# Mutating a minibinder against an MXAN-0049 immunity domain

The target, Immunity MXAN-0049 protein domain-containing protein: MYCGRPIEATHLPTKIELSGPKRQIPDLYDAYALFISAKVKDVVESFEPDVHQFFPIEFVWEDGSHAADRFWFVPCNRLDTVDRAKTTFEFRNLWFLDGSKKELVFNRSQIGSHHVWIDKFIVMPTPAISEALKAALDAAGITGAHCQHFPETD

The starting binder, 63 residues long: EVIVIKDENGNVIAYIITIDGKTYLVRRLIKDFFTVFYITDDHDLIQIGYVKIENGKIKILKV

Structure prediction before any mutation:
Amino acid sequence: MYCGRPIEATHLPTKIELSGPKRQIPDLYDAYALFISAKVKDVVESFEPDVHQFFPIEFVWEDGSHAADRFWFVPCNRLDTVDRAKTTFEFRNLWFLDGSKKELVFNRSQIGSHHVWIDKFIVMPTPAISEALKAALDAAGITGAHCQHFPETD
Amino acid sequence: EVIVIKDENGNVIAYIITIDGKTYLVRRLIKDFFTVFYITDDHDLIQIGYVKIENGKIKILKV
């Protein structure tokens, strides 16, 4: 769901079966899509109320028993946020990020006051978040967050 | 024309399909369930539907 635009939920599954042993499910469950707890949803909504989509889904174990309540998380800010002057990757109609020692730099004025976004030109992007939102998630004790820090410039 | 995008374990995570000059992104959401976007010339994404695979059959779900 990393398009940065609203989606139609009519056909989204409302239940998903988890394989493997019964275990605690992280607040941020990142698979092919991102599933978040109500706790994460509340933090995001405190920063950007009424911007993003959240669709309920139940996780169940193989025996049909309840595992967790989560939300399909759909970030709805689609922005051009990479600083083209400072980023050392080459822009080829898109940003192709590889394992090289090149640097991805974000532009603060292009981000503006946004806290969760999908960069328009990064190939196969993951959601980006502001430092303030990251700090709030950490303060709330959110599990399963794996954030990479990138420099910003004015 | 079809471009297949895989994760580090070789699992398909997306297809980029070009038909008659129009480009689409078919992105996996869970096991046998994908969302379909039309990709505009200015790099926006417009959802047009879902694809579900059931018993080896492809089922197209329009929005």
């Amino acid at each position: 769901m990393y398009c940065g635009r609203p989606i139609e939920a009519t056909h989204l599954p409302t239940k998903i079966e988890l394989s493997g042993p019964k275990r605690q499910i992280p607040d941020l469950y990142d698979a092919y899509a991102l599933f978040i707890s109500a706790k994460v949803k509340d933090v995001v909504e405190s920063f950007e109320p009424d911007v993003h989509q959240f669709f309920p889904i139940e996780f169940v174990w193989e025996d049909g028993s309840h595992a967790a309540d989560r939300f399909w998380f759909v970030p709805c800010n689609r922005l051009d946020t990479v600083d083209r002057a400072k980023t050392t990757f080459e822009f080829r109609n898109l940003w192709f990020l590889d394992g090289s020692k090149k640097e991805l730099v974000f532009n603060r004025s292009q981000i503006g006051s946004h806290h969760v976004w999908i960069d328009k030109f990064i190939v196969m992007p993951t959601p980006a978040i502001s430092e303030a939102l990251k700090a709030a998630l950490d303060a709330a004790g959110i599990t399963g967050a794996h954030c990479q820090h990138f420099p910003e410039t004015d | 024309e079809v471009i297949v995008i895989k994760d580090e374990n070789g699992n398909v995570i997306a297809y980029i399909i070009t038909i008659d000059g129009k480009t689409y992104l078919v992105r996996r959401l869970i096991k046998d369930f994908f969302t379909v976007f039309y990709i505009t010339d200015d790099h926006d994404l417009i959802q047009i539907g879902y694809v579900k695979i059931e018993n080896g059959k492809i089922k197209i779900l329009k929005v």

The site combines the target's N-terminal stretch, from M1 to I16, with Y32, F35, W72, R78 and the loop from K120 to P125. It offers both hydrophobic and positively charged side chains, and the binder meets them mostly with its strands. Nothing here was made or tested: structures and binding effects alike are predictions. Each variant is compared with the incumbent, the best design so far.

## F33K

Binder F33, on strand 4, rests against target H11, L12 and P13. Does lysine leave binding better or worse? Far worse, by prediction. The variant cannot be placed on the target with confidence. Probably a charged, flexible chain is a poor substitute for a ring on this largely nonpolar patch.

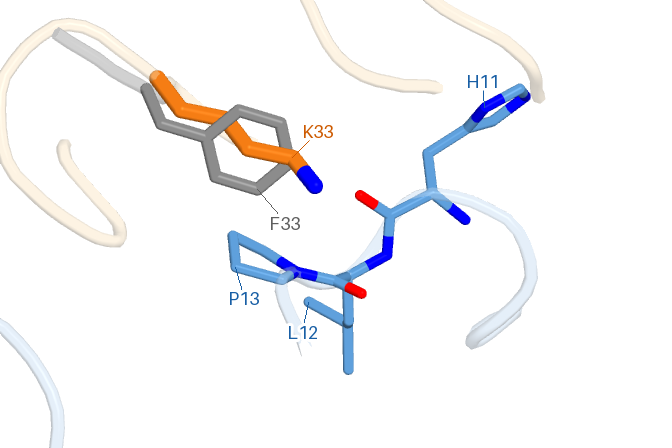
F33K laid onto the earlier pose near target H11, L12 and P13, with the old side chain gray, the new one orange and target residues blue. Throughout, dashed lines are the polar contacts of just the one model drawn; only those that persist from model to model count as bonds in the text.

## D44E

Binder D44, on strand 5, forms salt bridges with target R5 and R78. Does the longer glutamate help or hurt? It is predicted to help, and this variant becomes the incumbent.

E44 keeps only the R5 bridge. Binder L29 gains a backbone hydrogen bond with target A33, while binder R27 loses its bond to target Y32. The extra reach may ease the fit, but the contacts offer no clear explanation.

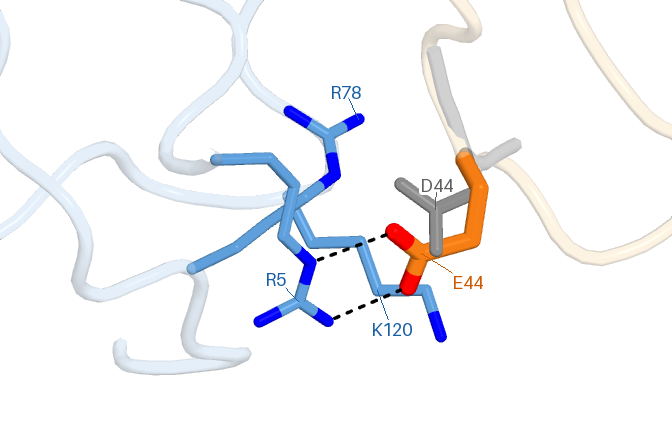
D44E with target R5, R78 and K120.

## L29I

Binder L29, on strand 3, touches target M1 and W72 and bonds to the A33 backbone. What's the verdict on isoleucine? Neutral: modelled binding is about the same, so leucine stays. I29 preserves those contacts, and binder I30 now reaches target W72. Either isomer seems to fit.

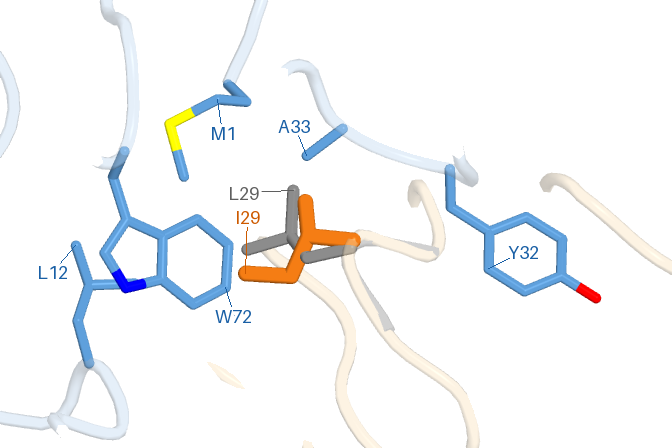
L29I with target M1, A33 and W72.

## L29Y

Is binding better or worse with tyrosine replacing that same leucine beside target M1 and W72? The prediction is much worse.

Y29 keeps W72 but trades M1 and the A33 bond for target H11 and L12. Binder F33 loses target L12 and P13, and binder I30 exchanges target F35 for W72. The large ring appears to crowd its neighbours out of position.

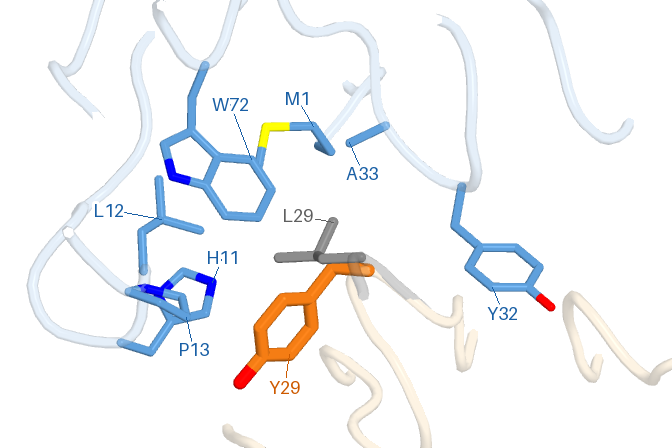
L29Y with target M1, H11, L12 and W72.

## I30L and H43N

Binder I30, on strand 3, nestles against target P13, I16 and F35. Binder H43, on strand 5, touches target K120 and F121 and bonds through its backbone to R78. Do leucine and asparagine help or hurt? Together they help predicted binding, and both join E44 in the new incumbent.

L30 adds target W72 to its contacts. N43 keeps R78 and F121 and now hydrogen-bonds to the K120 backbone. Binder E44 bridges to target R78 and K120 as well as R5, though binder L29 loses its A33 bond. Fuller packing and better polar pairing are both plausible causes, and neither mutation can be credited alone.

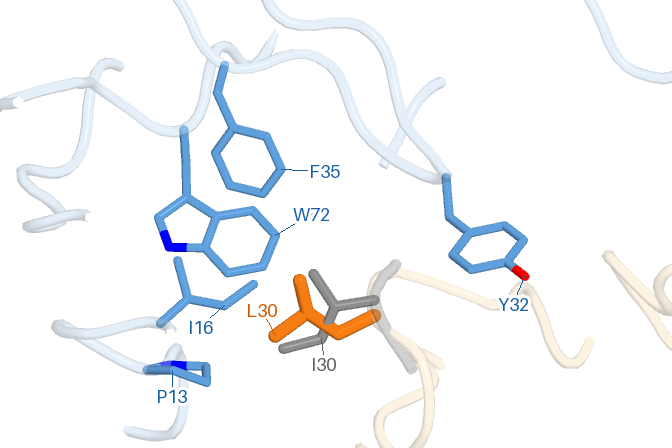
I30L, made together with H43N, with target P13, I16, F35 and W72.

## N43G

Binder N43 engages target R78, K120 and F121. What's the verdict on glycine? Strongly unfavourable, with much weaker computed binding. Only the backbone bond to R78 survives. The side chain's contacts probably matter, and glycine may also loosen the strand.

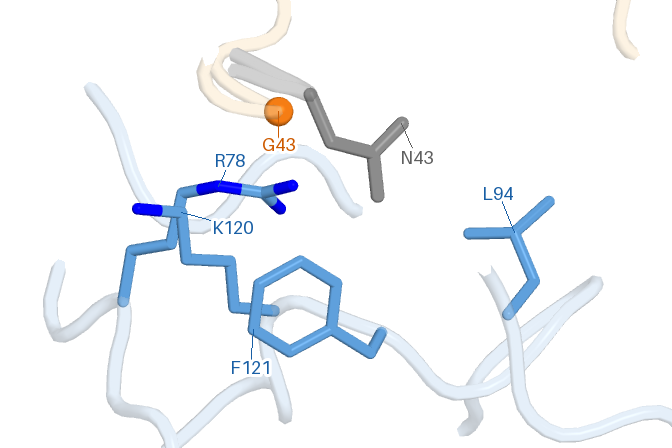
N43G with target R78, K120 and F121.

## L30V and E44D

Binder L30 lies among target P13, I16, F35 and W72, while binder E44 pairs with target R5, R78 and K120. Does shortening both leave binding better or worse? Worse, in the model.

V30 loses P13 and F35, and D44 loses K120, although binder F33 picks up target H11. Lost reach at either position could be responsible.

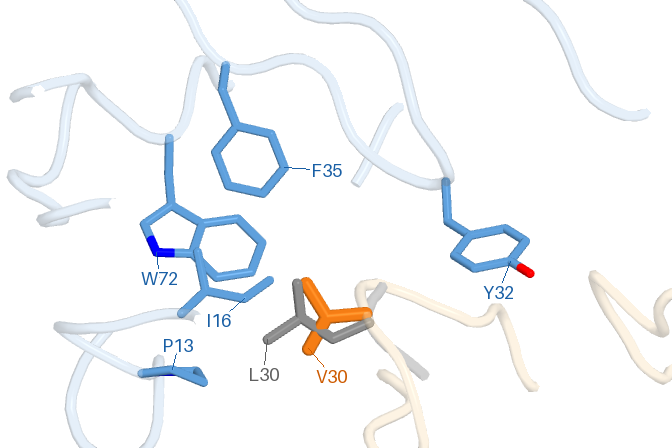
L30V, made together with E44D, with target P13, I16, F35 and W72.

## Y50L and V63R

Binder Y50, on strand 5, hydrogen-bonds to the backbone of target E8 and leans on H11 and L12. Binder V63, at the chain's end, touches target E8. Do leucine and arginine help or hurt? They are predicted to hurt badly.

L50 retains only H11, and R63 merely grazes E8 and H11. Binder F33 loses target L12 and binder Q47 loses target I7, with small gains elsewhere. The missing tyrosine is a suspect, but this pair cannot establish that.

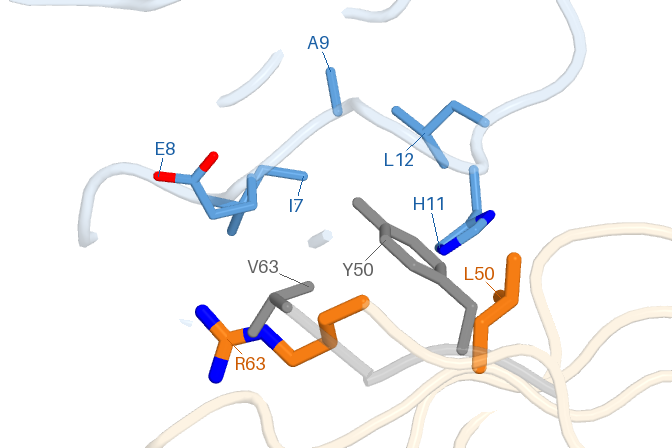
Y50L and V63R with target E8, H11 and L12.

## L29I alongside L30 and N43

In the current incumbent, binder L29 still touches target M1 and W72. What's the verdict on isoleucine here? Neutral, with expected binding essentially unchanged. I29 holds the same partners. New hydrogen bonds from binder R27 to target P125 and binder K62 to target H11 bring no apparent advantage, and leucine stays.

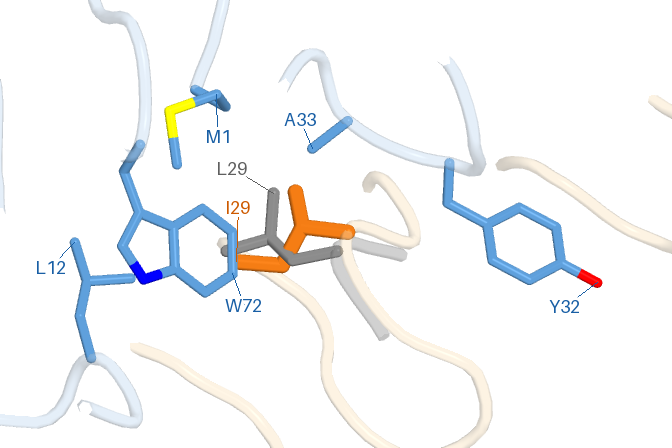
L29I with target M1 and W72.

## I13K

Binder I13, on strand 2, sits against target Y32 and M124. Is lysine better or worse? Neither: predicted binding looks about equal, and I13 is kept. K13 touches the same residues, perhaps with its hydrocarbon stem while the charged tip stays in water.

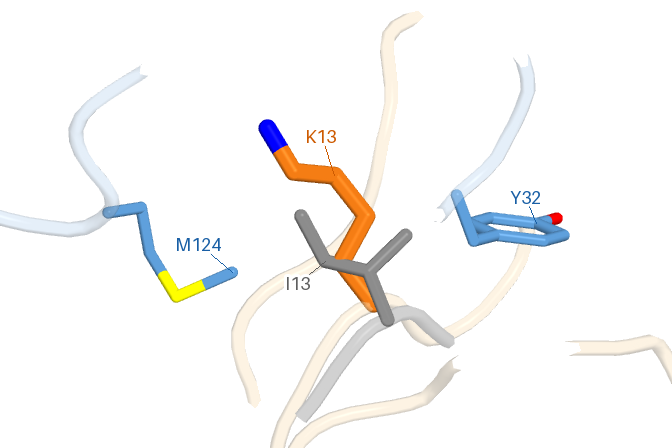
I13K with target Y32 and M124.

## N43D

The side chain of binder N43 touches target F121 and bonds to the K120 backbone. Does aspartate help or hurt? It hurts modelled binding.

D43 keeps R78 and F121 but loses the K120 bond. Farther away, binder I5, I13 and A14 all lose target M124, while a few contacts form elsewhere. Asparagine can donate a hydrogen bond to a backbone carbonyl and charged aspartate cannot, which may explain the loss despite the positive surroundings.

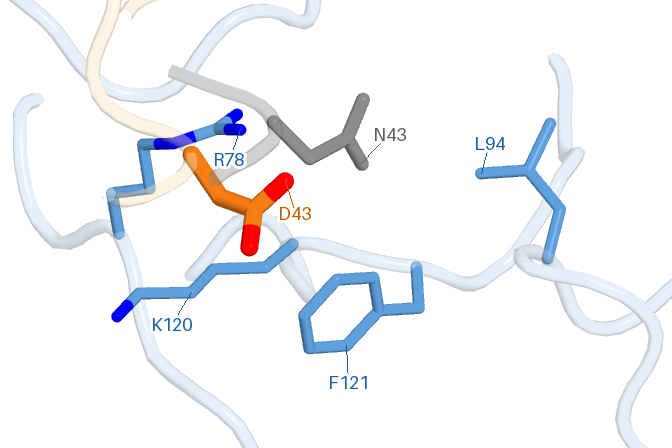
N43D with target R78, K120 and F121.

## F37W

Binder F37, on strand 4, contacts target C3. What's the verdict on tryptophan? Unfavourable, with weaker predicted binding. W37 reaches target R5 and I7 as well as C3, while binder R27 loses target Y2. The larger ring may strain the fit, though the contacts leave the cause uncertain.

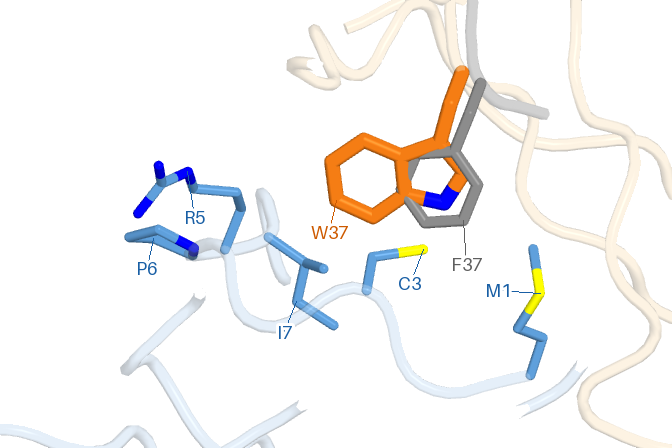
F37W with target C3, R5 and I7.

## R28V

Binder R28, on strand 3, lies against target Y32. Is valine better or worse? It is computed to be worse. V28 still touches Y32, so the contacts don't explain the drop. Arginine may cover the ring more fully or form a cation–π interaction with it.

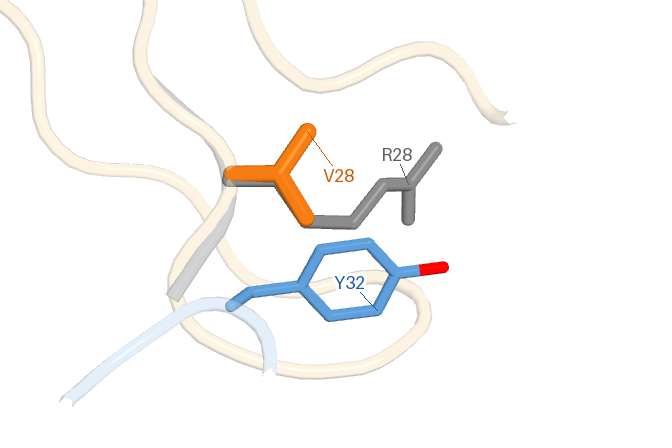
R28V with target Y32.

## E44M

Binder E44 makes salt bridges with target R5, R78 and K120. Does methionine help or hurt? It hurts greatly, according to the prediction. M44 touches only R5, and the bridges are gone. Since methionine is similar in length, the missing negative charge is the likely cause.

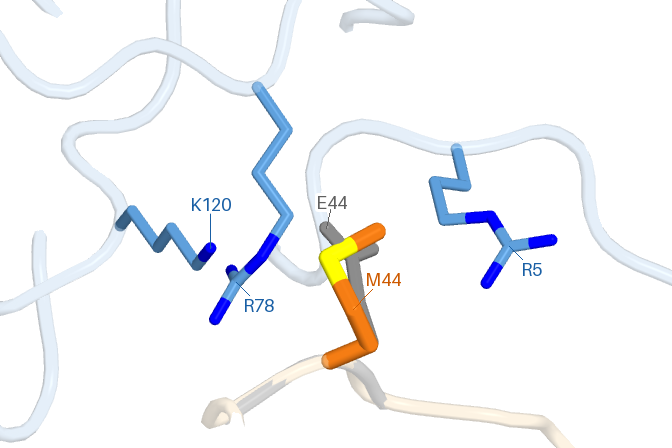
E44M with target R5, R78 and K120.

## Y50I

Binder Y50 touches target H11 and L12 and bonds to the E8 backbone. What's the verdict on isoleucine? Very unfavourable: expected binding falls sharply.

I50 keeps H11 and L12 but has no hydroxyl for E8, and binder F33 loses target L12. The small gains elsewhere match those of the Y50L variant. This single mutation suggests that hydrophobic contact cannot replace tyrosine's ring and hydroxyl.

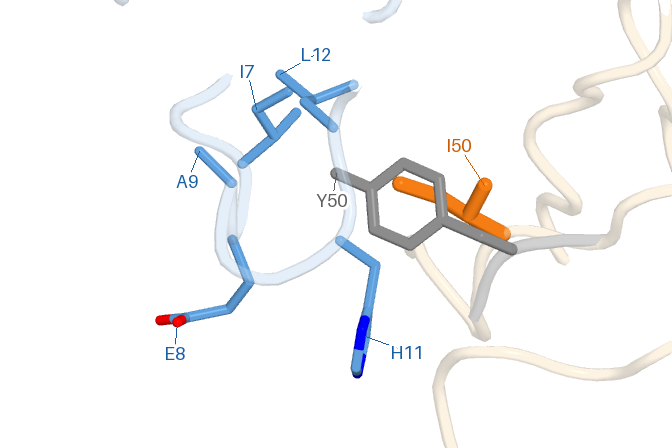
Y50I with target E8, H11 and L12.

## L30N

Binder L30 occupies the pocket lined by target P13, I16, F35 and W72. Is the similarly sized asparagine better or worse? Far worse, by prediction, and no reliable bound structure emerges. Burying a polar amide among these hydrophobic residues is probably too costly.

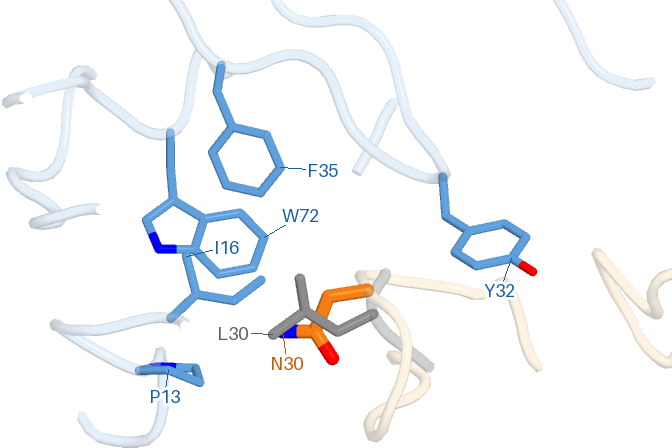
L30N laid onto the earlier pose near target P13, I16, F35 and W72.

## L30F

Does phenylalanine help or hurt in place of the leucine in that same pocket? It hurts computed binding.

F30 touches target I16 and W72 but loses P13 and F35, as valine did. Binder L29 and K62 gain backbone bonds to target A33 and H11 respectively, yet these do not compensate. The pocket seems to select for shape as well as hydrophobicity.

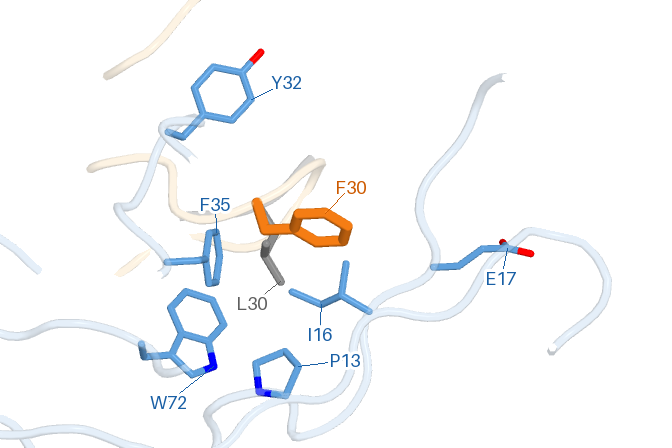
L30F with target P13, I16, F35 and W72.

## E44D and L61I

Binder E44 pairs with target R5, R78 and K120, and binder L61, on strand 6, touches target H11. What's the verdict on aspartate and isoleucine? Unfavourable, with weaker modelled binding.

I61 keeps H11, while D44 again falls short of K120. That points toward the shorter acid, in line with the earlier gain from D44E, but L61I may also contribute.

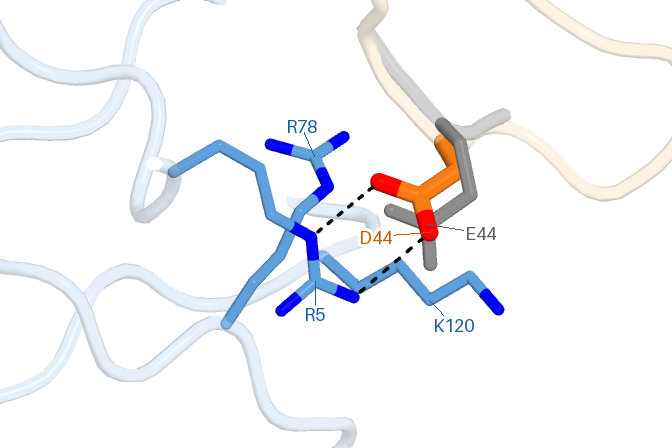
E44D, made together with L61I, with target R5, R78 and K120.

## The best design

The overall best carries I30L, H43N and D44E. It is predicted to bind better than the starting design, and its interface is modelled with confidence.

Its sequence: EVIVIKDENGNVIAYIITIDGKTYLVRRLLKDFFTVFYITDDNELIQIGYVKIENGKIKILKV

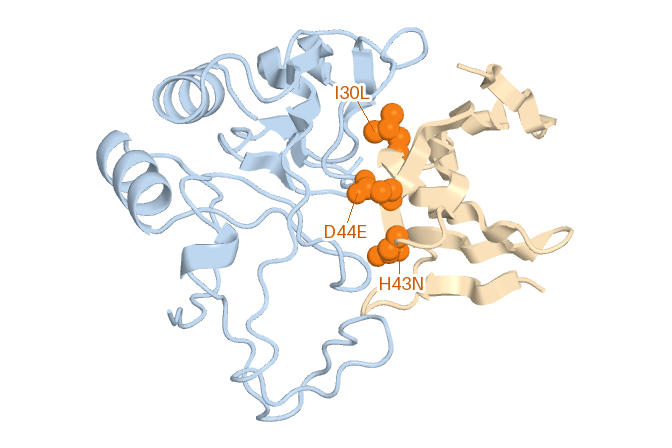
The final complex, with the target pale blue, the binder pale orange and the side chains that differ from the start as orange spheres.

## What this target wants

The predictions favor a closely fitted hydrophobic centre. Binder position 30 does best with leucine against target P13, I16, F35 and W72, and position 33 favors phenylalanine over lysine beside target L12 and P13. Position 29 accepts leucine or isoleucine against target M1 and W72.

Around that centre, they favor specific polar partners: glutamate at binder position 44 for target R5, R78 and K120, asparagine at 43 for the target's K120 backbone, and tyrosine at 50 for its E8 backbone. Binder R28 and F37 are worth keeping, while position 13 tolerates lysine.

The changes to avoid, on these predictions, are polar side chains at binder positions 30 and 33, larger rings at 29, 30 and 37, loss of the charge at 44, and loss of the hydrogen-bonding side chains at 43 and 50.